The target was a lysozyme from a tailed bacteriophage (Caudoviricetes), and the binder was a 90-residue miniprotein.

Target sequence: MIRWEITPDNTTLLTEIKEFEGTKEYQAAWKQKSFRNGRFWVYKDHLGYDTIGYGHLVKKGEDFSKGLTEAEAERLLATDLKTSVEAAFDIATKKNISDQFIIQLTLVEMVFQLGKEGVLGFSNTLSKMASKDYRGAADGMLNSKWARQTPERVSKMAERVRALA

Starting binder: DEEDLEGLTPAERRYLRLKRRLAKVEPKMTPEDRARARKLLALVKKHGKKFVDDLNIILVAYEPPGDDSNDDGNEAETRRARPLRERLAQ

Predicted complex (target, then binder):
Amino acid sequence: MIRWEITPDNTTLLTEIKEFEGTKEYQAAWKQKSFRNGRFWVYKDHLGYDTIGYGHLVKKGEDFSKGLTEAEAERLLATDLKTSVEAAFDIATKKNISDQFIIQLTLVEMVFQLGKEGVLGFSNTLSKMASKDYRGAADGMLNSKWARQTPERVSKMAERVRALA
Amino acid sequence: DEEDLEGLTPAERRYLRLKRRLAKVEPKMTPEDRARARKLLALVKKHGKKFVDDLNIILVAYEPPGDDSNDDGNEAETRRARPLRERLAQ
């Protein structure tokens, strides 16, 4: 049985996702002022997508015209991460991947960016995580289309995985 | 040209490489994506690594596909790249 520590409300996970997607302080300071008057407001991200809170892409039919309080933005992020945490746990369980916290965090963040099926396509990387070949796992992350799309995010994650070796 | 990059800092080299990549694809870009990419390039110059990924998502969408078919996870794409790819395939 894998000792799984990470949950959707894990402080480290939330802190890192907020840093990737835009902290409250960043959103208060930038020109769109997507955090103002104690609330988050819909803004256009740098790719032109309507976004609110911490990286929540606004879906068809959602109405955020009244903004979100800080607590509401936190709950929305936790809801968005729930599927990622559940999928990462399922992958780790079925692949017999180690209960190292950094590996759990990496799998959740990979699922958040790529979806469950996308992560399952990293067969060699997952096998190397399972065999505790963390240097090889980091190399697999870096030698990927995912790394070419988001080299800074992947490099940061891969460096932490490599450091477990 | 890679020889023009000699003697630059890693940050300056990264910026100039991204600028050259953007110039190659700009004629194919929609006006909206061109404006976004140019704003992101300016943000990379001012703030460094923070905006590199957002710019790469746009650049990769307009660049020819690579031929690294033996890379791990080669069918995976980020949740933010998918809507852009789908829009451009229309």
């Amino acid at each position: 049985m894998i000792r799984w520590e990470i949950t959707p409300d894990n402080t480290t996970l939330l802190t890192e996702i907020k840093e990737f997607e835009g902290t409250k302080e960043y959103q208060a300071a930038w020109k769109q002022k997507s955090f103002r008057n104690g609330r988050f407001w819909v803004y256009k991200d740098h790719l032109g997508y309507d976004t609110i809170g911490y990286g929540h892409l606004v879906k068809k039919g959602e109405d955020f015209s009244k903004g979100l309080t800080e607590a509401e933005a936190e709950r929305l992020l936790a809801t968005d991460l729930k599927t990622s945490v559940e999928a990462a746990f399922d992958i780790a369980t079925k692949k017999n991947i180690s209960d190292q916290f950094i590996i759990q965090l990496t799998l959740v963040e990979m699922v958040f960016q790529l979806g469950k099926e996308g992560v399952l396509g990293f067969s060699n990387t997952l096998s190397k995580m399972a065999s505790k070949d963390y240097r090889g796992a980091a190399d697999g992350m870096l030698n990927s289309k995912w790394a070419r799309q988001t080299p800074e995010r992947v490099s940061k994650m891969a460096e932490r995985v490599r450091a477990l070796a | 040209d890679e020889e023009d990059l000699e003697g630059l800092t890693p940050a300056e080299r990264r910026y100039l490489r991204l600028k050259r990549r953007l110039a190659k694809v700009e004629p194919k870009m929609t006006p909206e994506d061109r404006a976004r990419a140019r704003k992101l390039l300016a943000l990379v110059k001012k703030h460094g690594k923070k905006f590199v990924d957002d710019l790469n998502i746009i650049l990769v969408a307009y660049e020819p596909p690579g031929d690294d078919s033996n890379d791990d996870g080669n069918e995976a794409e980020t949740r933010r790249a998918r809507p852009l790819r789908e829009r451009l395939a229309q």

The site included the target's Glu21, its Asp45–Tyr49 stretch, residues between Phe112 and Thr125, and the largely helical Asn143–Arg153 region. All structures and binding effects described here were computed, and none was measured. Each design was built on and compared with the template, meaning the best design up to that point. Mutations always refer to the binder.

## Design 1: Ile57Thr

Ile57Thr sharply decreased predicted affinity. In helix 3, Ile57 had packed against the target's Leu47 and Thr150. The smaller, more polar threonine may have supported this arrangement poorly, but no reliable complex was obtained to show how.

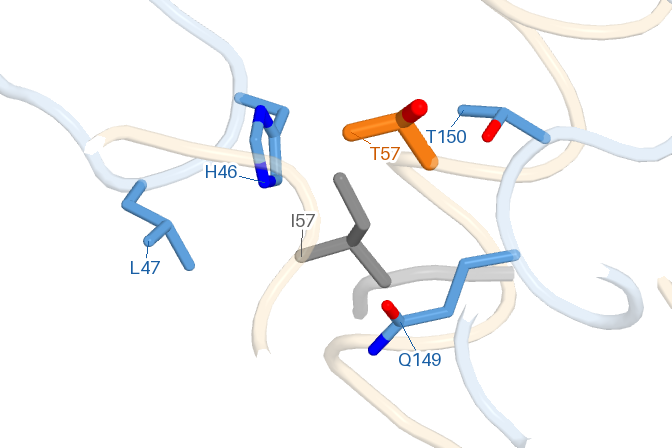
Ile57Thr near target Leu47 and Thr150, with the old side chain gray, the new one orange and target residues blue. Only one of the repeated predictions is pictured each time, with dashes for its possible hydrogen bonds; the text counts only contacts that most of the models share.

## Design 2: Asp53Thr and Asp72Tyr

With Asp53Thr and Asp72Tyr, the binder was predicted to bind far worse. Asp53 in helix 3 had hydrogen-bonded to the target backbone at Glu152 and Arg153; threonine kept only packing against Thr150. Loop residue Asp72 had bonded to the target's Ser123–Thr125 backbone, whereas tyrosine lay against Lys128 and Gly140 in a shifted pose. Carboxylates suit exposed backbone NH groups, so either loss could have been responsible.

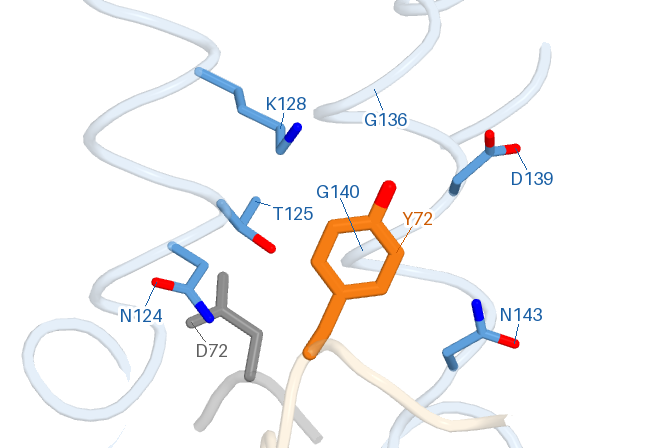
Asp72Tyr with target Asn124, Thr125, Lys128 and Gly140.

## Design 3: Leu40Met and Arg80Tyr

The calculation strongly disfavored Leu40Met with Arg80Tyr. In helix 2, residue 40 traded the target's His46 for Trp30. In helix 4, Arg80 had formed a salt bridge with target Asp45 and packed on Leu47; the uncharged tyrosine instead engaged Glu21 and Arg153. A loosened hold on the target's Asp45–Leu47 stretch was a plausible cause, though the mutations were not separated.

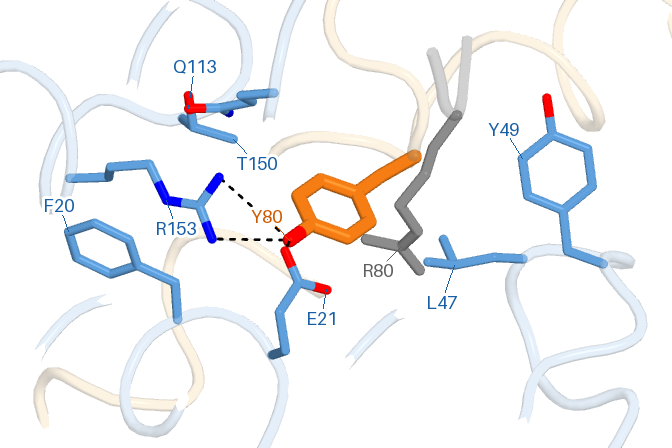
Arg80Tyr with target Glu21, Leu47, Tyr49 and Arg153.

## Design 4: Asp53Arg and Asn56Tyr

Predicted affinity fell steeply with Asp53Arg and Asn56Tyr. No dependable pose emerged. Arginine could not replace Asp53 as an acceptor for the target backbone, and tyrosine may have been too bulky where Asn56 had met target Pro151.

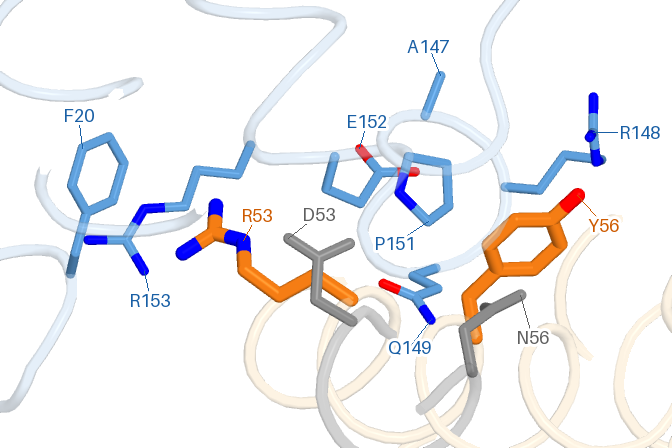
Asp53Arg and Asn56Tyr laid onto the template's pose, near target Pro151, Glu152 and Arg153.

## Design 5: Leu40Gln

Leu40Gln was predicted to bind much worse. Leucine had packed against the target's His46, which glutamine only grazed. Binder Phe51 also left His46, and Arg80 lost target Asp45 and Leu47. A polar side chain here apparently unsettled the neighboring contacts.

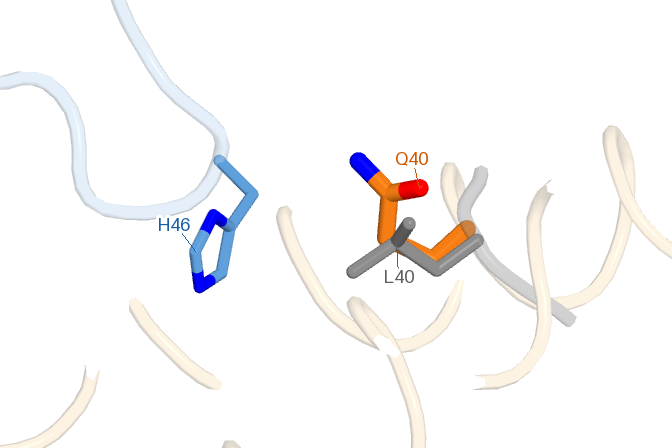
Leu40Gln beside target His46.

## Design 6: Ser69Leu

Ser69Leu left predicted affinity essentially unchanged. Neither side chain at this loop position made lasting contact with the target. Binder Asp71 lost its salt bridge to target Arg148, and binder Arg36 its hydrogen bond to Leu47, without evident cost.

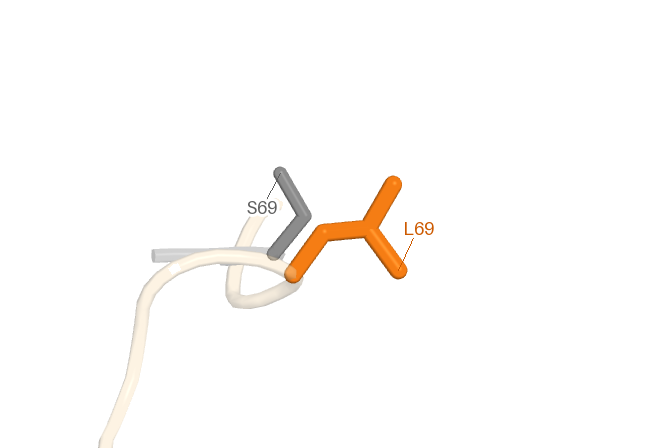
Ser69Leu, with no target residue close enough to draw.

## Design 7: Arg36Gln

Arg36Gln was disfavored by the calculation. From helix 2, arginine had packed on the target's Leu47 and Gly48 and bonded to the Leu47 backbone; the shorter glutamine bonded to the His46 backbone instead. Binder Arg80 also lost target Asp45 and approached the like-charged Arg153. Since design 6 had tolerated losing the Leu47 bond, the lost packing or the displaced Arg80 seemed likelier causes.

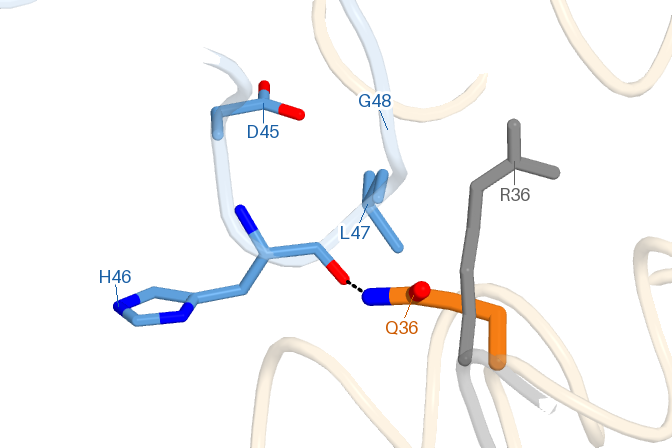
Arg36Gln with target Asp45, His46, Leu47 and Gly48.

## Design 8: Pro83Arg

Pro83Arg increased predicted affinity. Proline in helix 4 had packed on the target's Tyr49. Arginine kept that contact, reached target Leu57 and hydrogen-bonded to Tyr49 through its own backbone. Proline lacks a backbone NH and strains helices, so its removal may have been what mattered. Elsewhere, binder Lys39 and Leu40 gained target Trp30, while Ile57 left Leu47. This design became the template.

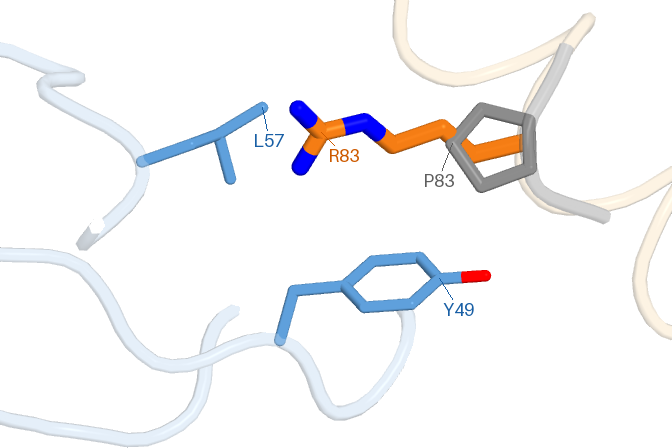
Pro83Arg with target Tyr49 and Leu57.

## Design 9: Asn56Ser and Ile57Thr

Together, Asn56Ser and Ile57Thr were predicted to bind better. Serine kept the packing on target Pro151 but gave up asparagine's bonds to the Arg148 and Gln149 backbone. Ile57 had by now packed only on target Thr150; threonine instead bonded to the Gln149 backbone through both its hydroxyl and its main chain. Binder Val60 also settled against Arg148 and Gln149.

Threonine had been heavily penalized in design 1, so its effect apparently depended on context, perhaps the smaller neighbor or the changes accompanying Arg83. Both mutations were carried into the new template.

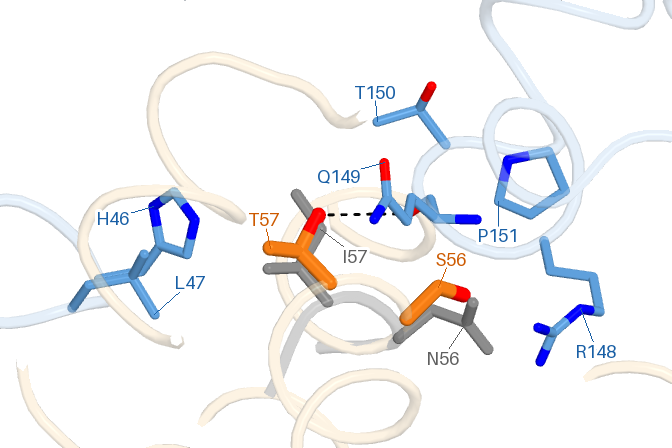
Asn56Ser and Ile57Thr with target Arg148, Gln149, Thr150 and Pro151.

## Design 10: Asp71Asn and Arg83Met

The calculation was indifferent to Asp71Asn with Arg83Met. Loop residue 71 went from packing on target Asn143 and Ser144 to packing on Asn143 and bonding to its backbone. Methionine reproduced arginine's contacts with target Tyr49 and Leu57, suggesting that position 83 needed no charge. The template was kept.

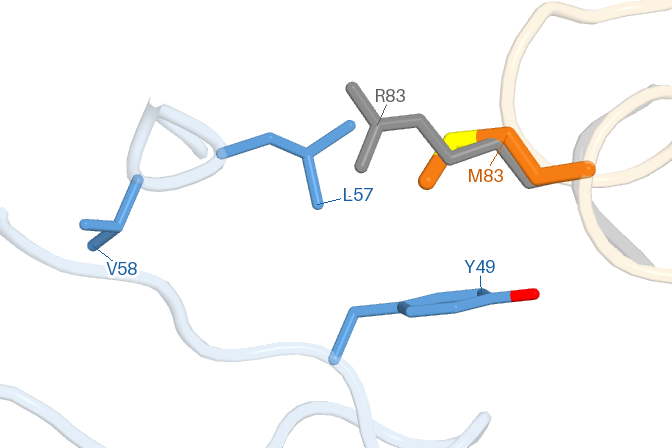
Arg83Met with target Tyr49, Leu57 and Val58.

## Design 11: Asp71His and Leu84Ile

Asp71His and Leu84Ile were predicted to bind about as well as the template. Histidine retained target Asn143 but not Ser144, and residue 84 in helix 4 moved from target Leu47 to Tyr49. Binder Lys39 and Leu40 lost Trp30 while Lys50 and Phe51 gained Tyr26 and His46, possibly an even exchange. Neither mutation was retained.

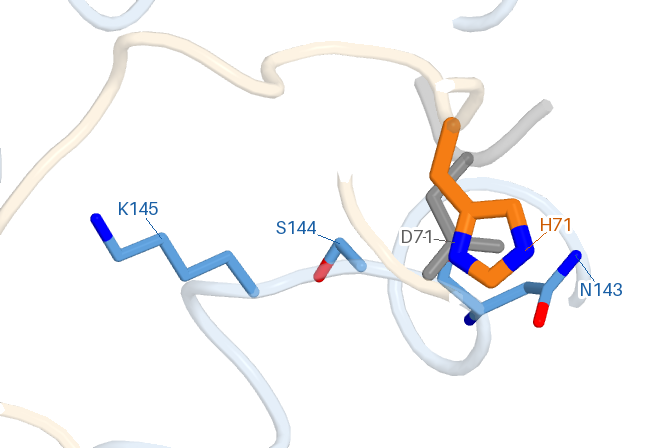
Asp71His with target Asn143, Ser144 and Lys145.

## Design 12: Lys49Leu

Predicted affinity held steady with Lys49Leu, which was not adopted. Both side chains at this loop position packed against the target's Glu152. Lysine had formed no salt bridge there, which may explain why its charge was dispensable.

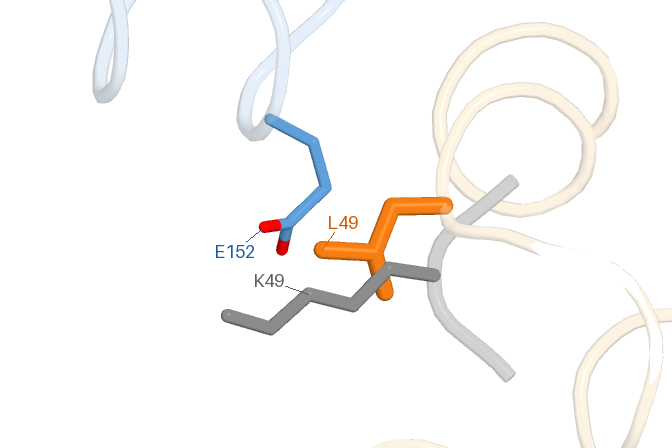
Lys49Leu beside target Glu152.

## Design 13: His47Asn

His47Asn made no appreciable difference to the calculation, and the template stood. This helix 2 histidine had only brushed the target's Ala29, and asparagine made no persistent contact, so there was probably little to lose.

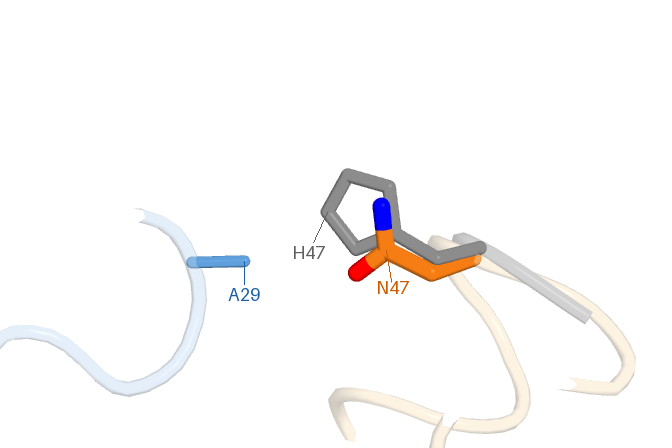
His47Asn near target Ala29.

## Design 14: Lys39Ala

With Lys39Ala, predicted binding was about the same. Alanine in helix 2 still packed on the target's Trp30 but could not make lysine's hydrogen bond to its backbone. That bond appeared to contribute little, and the template remained in place.

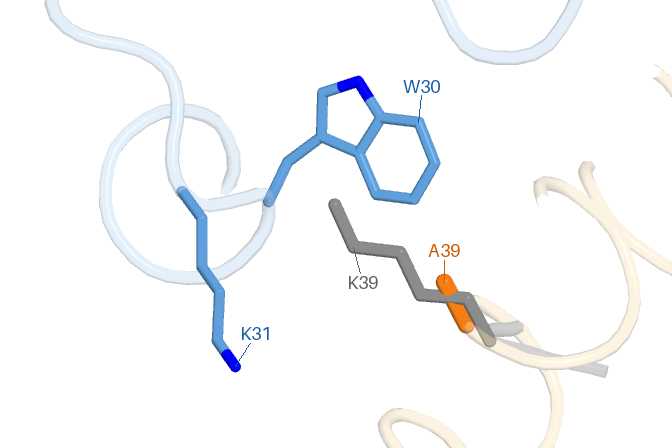
Lys39Ala with target Trp30 and Lys31.

## Design 15: Arg87Leu

Arg87Leu decreased predicted affinity. From helix 4, arginine had hydrogen-bonded to the backbone of target Leu47. Leucine, shorter and without a side-chain donor, only skimmed Tyr49, suggesting that this position needed reach and polarity.

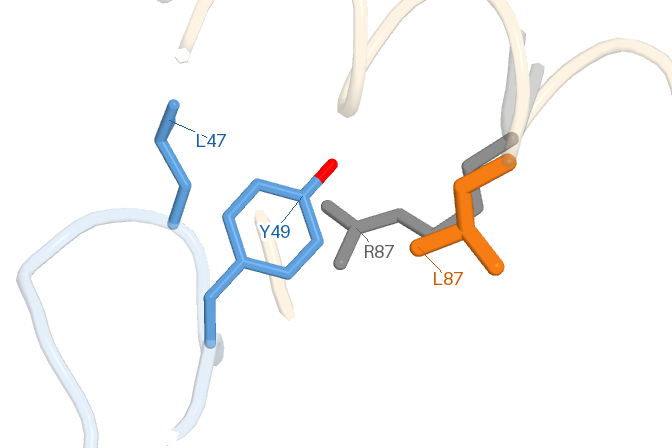
Arg87Leu with target Leu47 and Tyr49.

## Design 16: Asp54Pro and Arg83Ala

Asp54Pro with Arg83Ala was neither favored nor disfavored, and was set aside. Proline in helix 3 lost aspartate's hydrogen bond to target Tyr26 but still packed on His46. Alanine lost target Leu57 yet kept the packing and backbone bond with Tyr49. This supported the inference that design 8 had benefited mainly from removing proline.

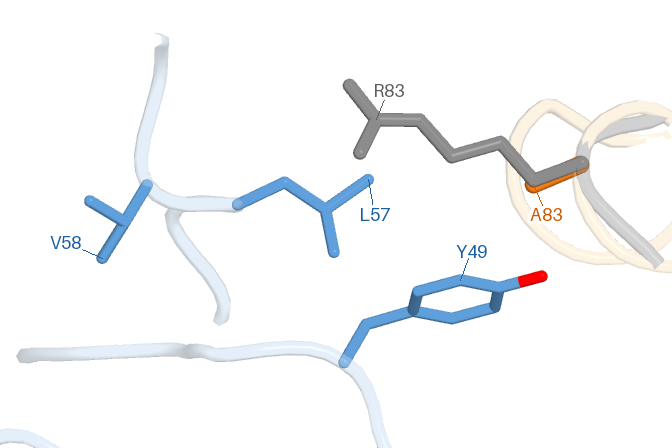
Arg83Ala with target Tyr49, Leu57 and Val58.

## Design 17: Asp54Asn

Asp54Asn produced no clear change in predicted affinity. Like proline, asparagine kept the contact with target His46 and lost the bond to Tyr26, again suggesting that this bond was expendable.

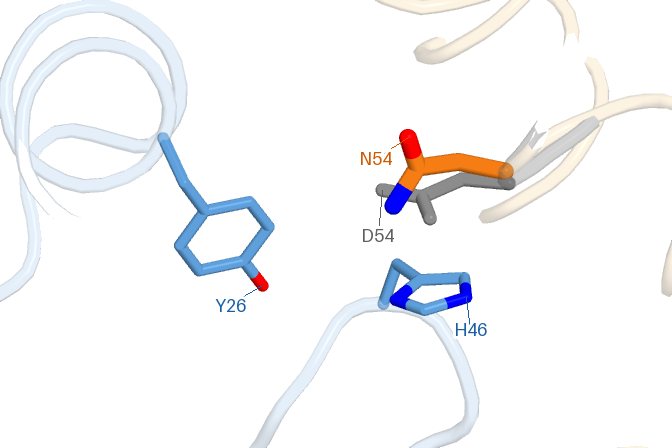
Asp54Asn with target Tyr26 and His46.

## What the predictions favored

Design 9, carrying Asn56Ser, Ile57Thr and Pro83Arg, was the best overall. It was predicted to bind better than the starting binder, with a confidently modelled interface.

Final binder: DEEDLEGLTPAERRYLRLKRRLAKVEPKMTPEDRARARKLLALVKKHGKKFVDDLSTILVAYEPPGDDSNDDGNEAETRRARRLRERLAQ

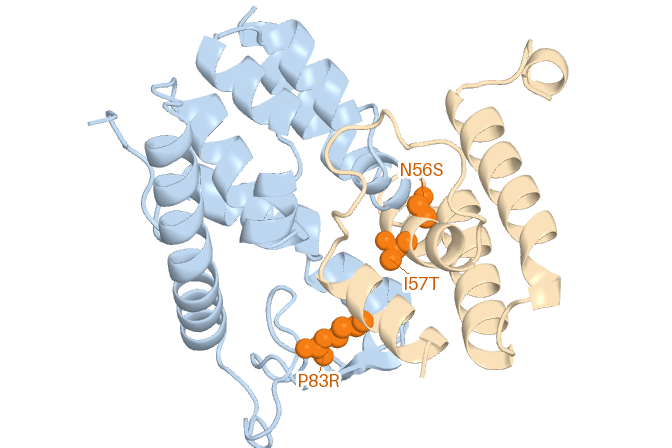
The final complex, with the target pale blue, the binder pale orange and side chains that differ from the start as orange spheres.

The predictions favored a firm hold on the target's Asp45–Tyr49 stretch: nonpolar Leu40 against His46, long arginines at binder positions 36 and 87 reaching Leu47, and Arg80 paired with Asp45. Position 83 appeared to need a backbone able to bond with Tyr49, and accepted arginine, methionine or alanine.

Along the target's Gln149–Arg153 segment, small polar Ser56 and Thr57 were favored as a pair in the Arg83 background. Binder Asp53 and Asp72 appeared to be anchors, bonding to the target backbone at Glu152–Arg153 and Ser123–Thr125, although they, like Arg80, were changed only in double mutants. Binder positions 39, 47, 49, 54, 69, 71 and 84 tolerated the substitutions tried, without predicted gain.

The calculations argued against glutamine at binder position 36 or 40, leucine at 87, proline at 83, and threonine at 57 on its own in the starting binder. They also disfavored every pair of mutations that removed Asp53, Asp72 or Arg80.